The starting design is a 66-residue minibinder that sits against a bacterial DUF4433 domain-containing protein, making contact through a helix, its β-strands and an acidic tail.

Target sequence: MRLFHFSENADIDRFVPRPVRTPAQRPAGMAWLNGPLVWAIAQAHQRLYLFPRECPRIVMWATGETADVDRKAWLGDMAPGMEAVAYVEQSWAERLGHAALARYEFPTESFVDIHDVGMWVSPETVVPDAVARITDLPDALSACRTELRFVESLLPFKPVWNSTVHASGIRLRNAAGWH

Starting binder sequence: MYMEGRIKPENEREELEELMEQFWELFDEDTDDEADVLNVQLKRDPDGDFYVQVYLHDDPDDDDDQ

The predicted pose of the binder on its target:
Amino acid sequence: MRLFHFSENADIDRFVPRPVRTPAQRPAGMAWLNGPLVWAIAQAHQRLYLFPRECPRIVMWATGETADVDRKAWLGDMAPGMEAVAYVEQSWAERLGHAALARYEFPTESFVDIHDVGMWVSPETVVPDAVARITDLPDALSACRTELRFVESLLPFKPVWNSTVHASGIRLRNAAGWH
Amino acid sequence: MYMEGRIKPENEREELEELMEQFWELFDEDTDDEADVLNVQLKRDPDGDFYVQVYLHDDPDDDDDQ
Repeated sequence: MRLFHFSENADIDRFVPRPVRTPAQRPAGMAWLNGPLVWAIAQAHQRLYLFPRECPRIVMWATGETADVDRKAWLGDMAPGMEAVAYVEQSWAERLGHAALARYEFPTESFVDIHDVGMWVSPETVVPDAVARITDLPDALSACRTELRFVESLLPFKPVWNSTVHASGIRLRNAAGWH
Repeated sequence: MYMEGRIKPENEREELEELMEQFWELFDEDTDDEADVLNVQLKRDPDGDFYVQVYLHDDPDDDDDQ
């Protein structure tokens, strides 16, 4: 099992636990998730973060709980060999195509799985084991079996959350007309 | 923000649709517009009933202070 952290900043020597910027209401006994923590993404879910930091995106895939009708409706046109679809607004296509990210790999011993789509957290300072530069994000997404699609707006995709298809929405505050 | 709702096994699709409509109304009225990560997870409890967990993470991956 490998844990990553993606950043546009390639000069981070160590990751110090930080509280979240806006504390969230949490289930009983889970208030500690507001921090201070270091956050990592498991390799299996890295497709969620192969984007410029501020790029709004909706990423969809089928799980064991996904009904066949929903799979066909939302994922039925997915290219062979792909596991997920990522929707990005066309206005981000140039920025995404030219972006570079640093992928930090973390030692795992201090991390705890919070069972939220591959997110792991550490209450301790983490020094990366390795740093890699990712310079072709569309290619990196394809290598993760993630089909990248550009659309005029993410708004028409809100109904996916009324279905049994899993969807993660990231940086949606930056999506055109999202509010 | 965290929200959870139970889905009856007999009308799972209709219950999911209704529950998510209620969550979207709450998001529009009470949720911080700056939410960074929205994950909606459909799970089964030990009795086999579906439930939905909705997580909003405001800034789980902010590097600005590193």

The binder's second strand pairs with the target backbone at G169 and R171, while its helix lies over target W161 and N162. Its third strand meets target D116, and the tail reaches toward target R18, R21 and R53. All structures and effects described here are computed predictions, and none has been confirmed by experiment.

The first variant carries R44→F in the second strand, where the binder's arginine rests against target E65 and forms a salt bridge with it. The substitution is predicted to weaken binding, so the starting design remains the parent, the best design so far, on which the next variant is built. The variant cannot be placed reliably on the target, but removing a positive charge near a glutamate is a plausible cause.

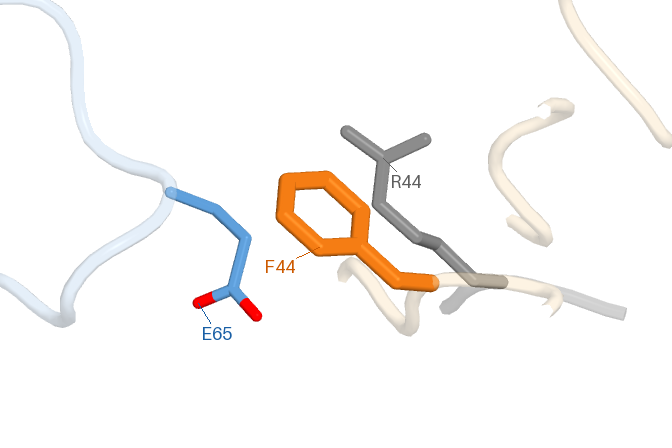
R44→F beside target E65, with the old side chain in gray, the new one in orange and target residues in blue. These views use one predicted model apiece and draw its polar contacts as dashes; the text counts only contacts that most of the models share.

F27→W/T31→D changes a helix position and a loop position, neither of which has a steady contact with the target. The modelled interface improves, and this variant becomes the parent. Binder W27 now packs against target W178 and H179, and nearby binder W24 gains contact with target K158, while the new aspartate finds no lasting partner. The larger indole ring probably reaches a surface that phenylalanine could not, although the two substitutions are not tested separately.

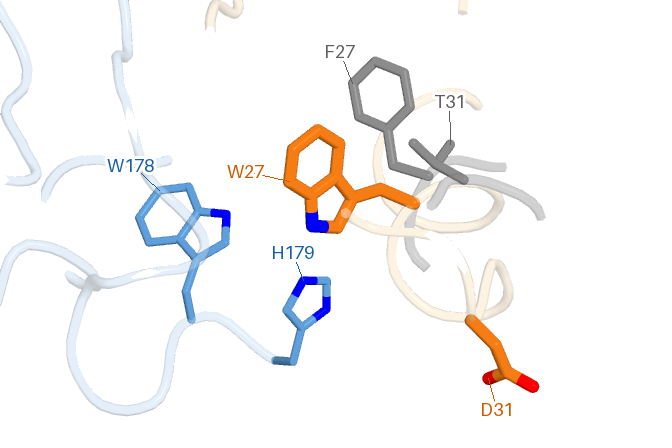
F27→W/T31→D, shown with target W178 and H179.

In the tail, D63→N neutralizes an aspartate that only grazes target R18 and R53 in this parent. Predicted affinity is essentially unchanged, and the substitution is not kept. The asparagine hydrogen-bonds to target H5 and the backbone of target W39, and packs against both and target F15. Meanwhile binder D64 loses its salt bridge to target R18, so gains and losses may cancel.

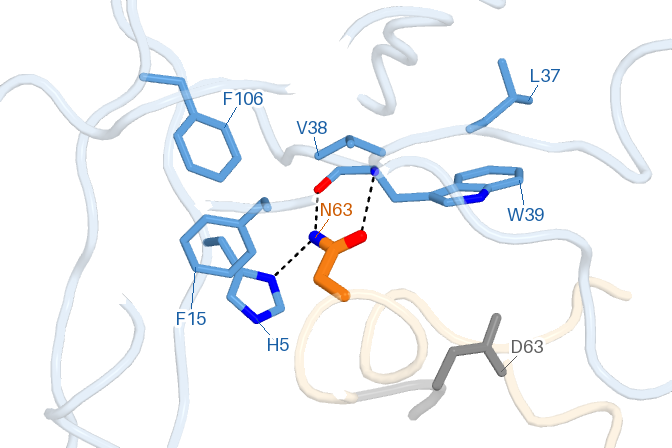
D63→N near target H5, F15 and W39, with the old binder overlaid on the new pose.

L38→E puts a carboxylate in the second strand, where the leucine packs against target W161 and G169 and shares a backbone hydrogen bond with that glycine. The result is a large predicted loss. No dependable bound arrangement emerges, but the likely problem is the cost of stripping water from a charged group to fit it where a hydrophobic side chain met an aromatic ring.

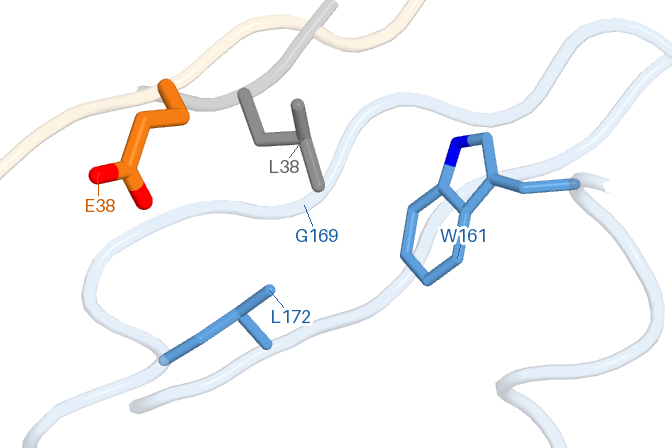
L38→E overlaid on the parent's pose, with target W161, G169 and L172.

On the helix, R13→D reverses the charge of a residue that forms a salt bridge with target D70. This is expected to reduce affinity sharply, and the arginine stays. The variant's position on the target is uncertain. Presumably the shorter, acidic side chain turns an attraction into a repulsion between two carboxylates.

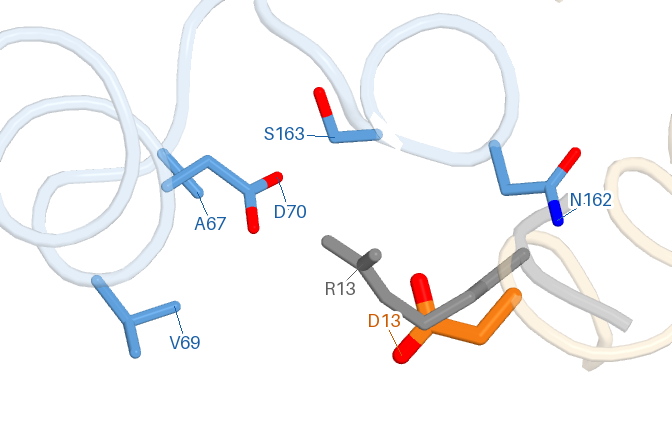
R13→D, with target V69, D70, N162 and S163 nearby.

The next variant is D32→N/H57→N. The loop aspartate only brushes target T22, while the third-strand histidine lies against target W39 and M119 and hydrogen-bonds to target D116. Predicted affinity is higher, and both substitutions are carried forward. Binder N32 settles against target T22, and binder N57 keeps the contacts with target D116 and M119 while adding a hydrogen bond to target R26. Binder D30 also gains a salt bridge to target R173. A compact amide may suit the polar partners of position 57, but either substitution could be responsible.

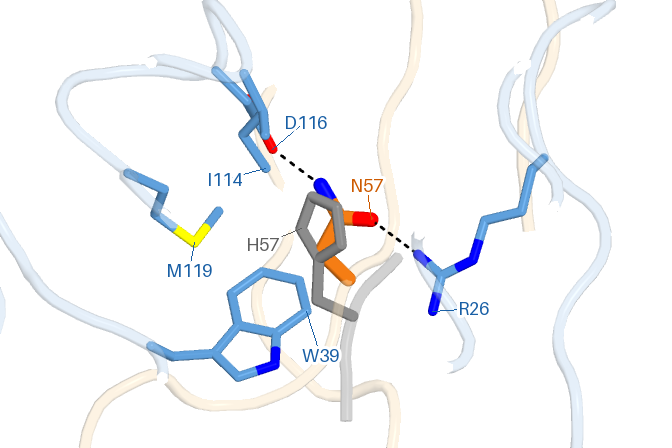
H57→N among target R26, W39, D116 and M119.

L38→N tries a neutral polar side chain in place of the leucine that lies against target W161 and G169. The modelled interface deteriorates severely, leaving the parent as it is. The bound structure is too uncertain to supply new contacts. Since an amide is costly here just as a carboxylate is, the loss of hydrophobic packing is a better explanation than charge alone.

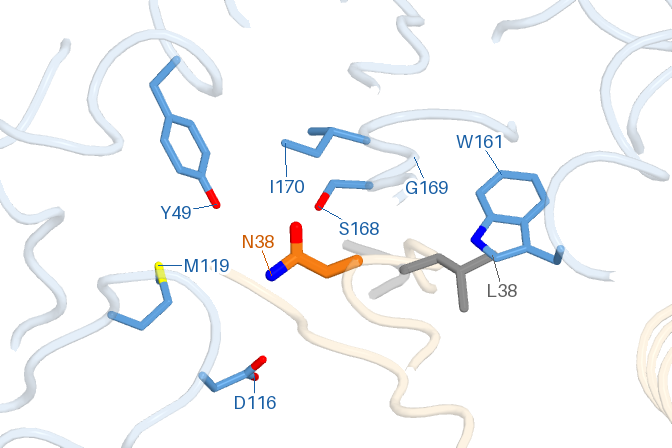
L38→N, shown with target W161, S168, G169 and I170.

E34→Q/D36→E alters two acidic binder residues. The loop glutamate engages target R21 through packing, a salt bridge and a hydrogen bond to its backbone, and the strand aspartate pairs backbone to backbone with target R171. Predicted affinity is much lower, and neither substitution is kept. Binder E36 preserves the pairing and forms salt bridges with target R171 and R173, but binder Q34 merely rests on target T22, and binder D30 loses its bridge to target R173. Letting go of target R21 may outweigh the new bridges, though the two effects cannot be separated.

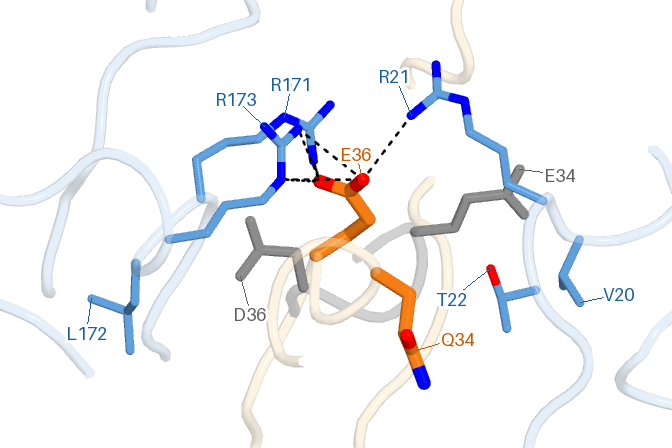
E34→Q/D36→E beside target R21, T22, R171 and R173.

E34→D shortens that same glutamate, the partner of target R21, while keeping its charge. It is predicted to strengthen binding and gives the new parent. The aspartate retains the interactions with target R21 and adds a hydrogen bond to the backbone of target T22. Elsewhere, binder V37 gains packing against target M119, and binder Y55 against target P27. The shorter side chain seems to hold its carboxylate at a better distance from this target loop.

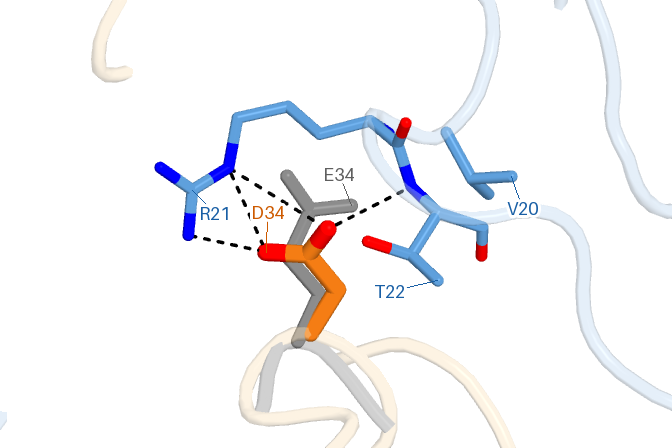
E34→D alongside target V20, R21 and T22.

Y2→F/D63→N removes the hydroxyl from a first-strand tyrosine lying against target R26 and P27. It also neutralizes the tail aspartate, which now hydrogen-bonds to target H5 and S7. The pair brings a predicted loss and is dropped. The phenylalanine keeps the ring's contacts, while the asparagine trades target S7 and I12 for F15 and W39. D63→N alone makes little difference in an earlier parent, which casts suspicion on Y2→F, but the tail sits differently there and the contacts do not settle the matter.

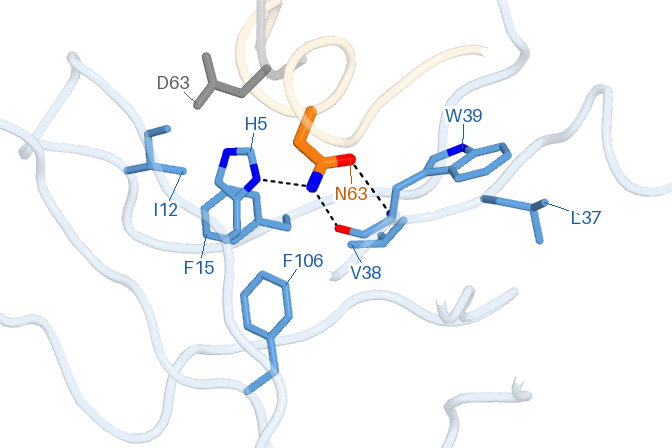
D63→N with target H5, I12, F15 and W39.

R44→F returns in the current parent, where the arginine makes only glancing contact with target E65. Here it is expected to reduce affinity greatly. The phenylalanine hardly meets that glutamate either, and contacts lapse elsewhere, including binder N39 with target H166. Both tests of this substitution fit a preference for positive charge near target E65, although such faint contact does not explain the size of the effect.

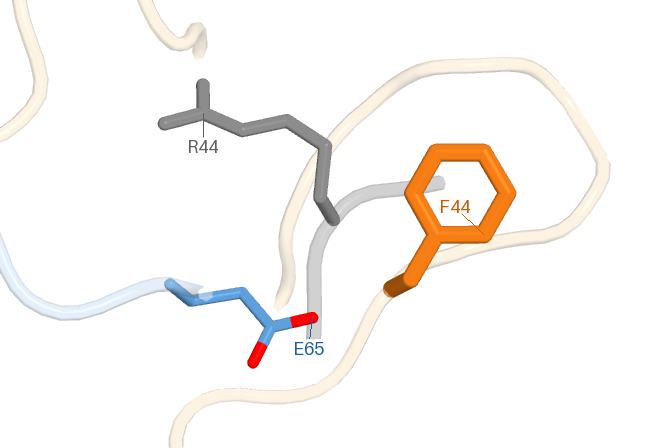
R44→F, shown with target E65.

M1→L/Y2→F changes the start of the first strand, where the methionine skims target A24 and Q25 and the tyrosine packs against target R26 and P27. The modelled interface deteriorates, so the parent stands. The leucine scarcely reaches target P27, and the phenylalanine has no steady contact. Both variants containing Y2→F fall behind, suggesting that the hydroxyl helps, but neither isolates it.

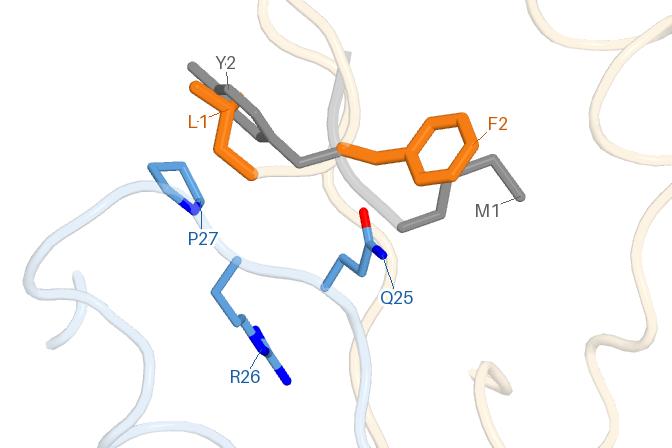
M1→L/Y2→F next to target Q25, R26 and P27.

D28→Y/D62→N replaces a helix aspartate in marginal contact with target H179 and a tail aspartate that forms salt bridges with target R18 and R53. This variant is predicted to weaken binding substantially and is set aside. The tyrosine hydrogen-bonds to target K158 and the backbone of target W178, but the asparagine nearly loses touch with the arginines. The missing charge is the likelier cause, though the bulky tyrosine may contribute.

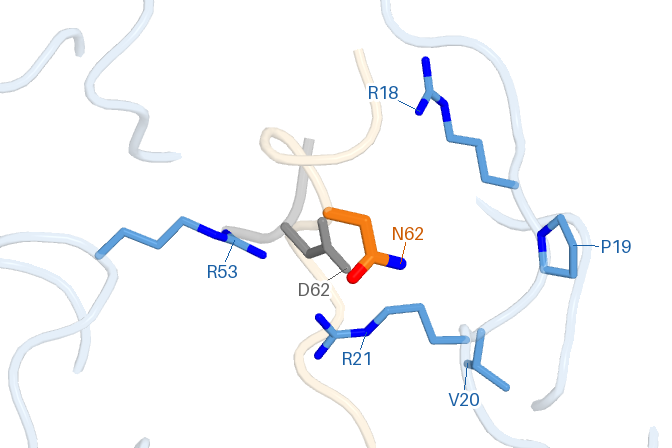
D62→N near target R18, R21 and R53.

In E17→D/D33→F, the original helix glutamate rests against target N162, and the loop aspartate lightly touches target R173. A large predicted loss follows, and the parent is retained. Binder D17 hydrogen-bonds to target N162 and the backbone of binder F33 to target R173, while binder N32 slips off target T22 and binder F50 off target T164. These contacts offer no clear explanation, and neither substitution can be singled out.

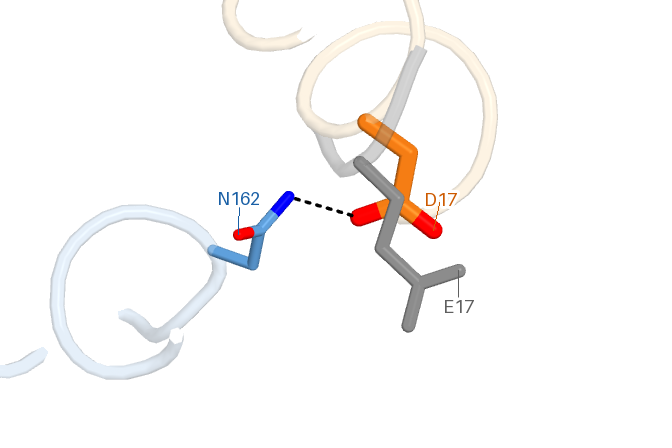
E17→D beside target N162.

L38→H/D61→L replaces the strand leucine that packs against target W161, along with a tail aspartate that contacts target Y49 and forms a salt bridge with target R171. Predicted affinity is far lower than the parent's. The binder shifts on the target, and the histidine keeps the backbone bond to target G169 but leaves target W161 for L172. Binder L61 gives up the salt bridge and packs among target W39, A40, I41, Y49 and M119. The other results at position 38 point to the lost leucine, although the tail change may also cost something.

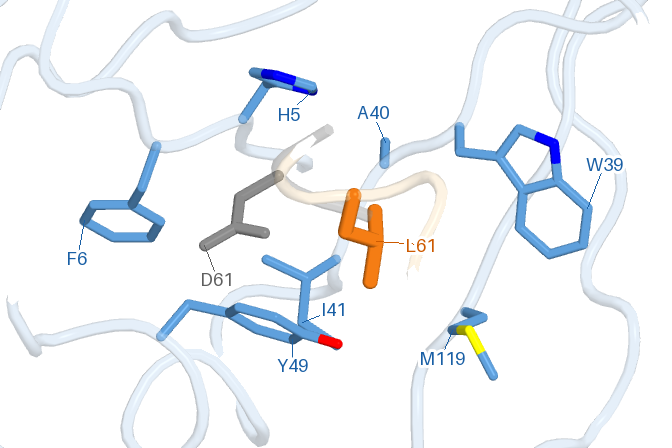
D61→L among target H5, W39, A40, I41, Y49 and M119.

The best design overall is the parent carrying F27→W/T31→D/D32→N/E34→D/H57→N. Together these substitutions are expected to enhance affinity greatly over the start, and the interface is modelled with confidence.

Final binder sequence: MYMEGRIKPENEREELEELMEQFWELWDEDDNDDADVLNVQLKRDPDGDFYVQVYLNDDPDDDDDQ

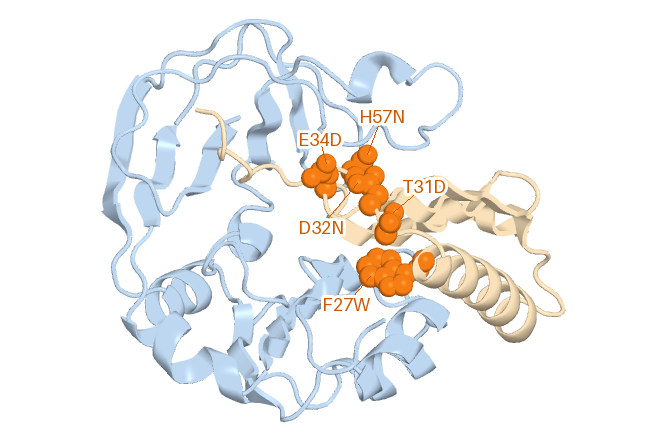
The whole final complex, with the target in pale blue, the binder in pale orange and side chains that differ from the start as orange spheres.

The predictions favor a binder whose second strand pairs with target G169 and R171 and holds a hydrophobic leucine, L38, against target W161. They also favor arginines at binder positions 13 and 44, facing target D70 and E65, and a short acidic side chain at position 34 for target R21 and T22. With less certainty, because the evidence comes from paired substitutions, they support a large aromatic at position 27 against target W178 and H179, an amide at 57 between target R26 and D116, an acid at 62 for target R18 and R53, and tyrosine at 2.

The changes to avoid are polar or charged side chains at binder position 38, an acid at 13, phenylalanine at 44, and probably loss of charge at 34 or 62. In these models, new contacts elsewhere do not make up for giving up those side chains.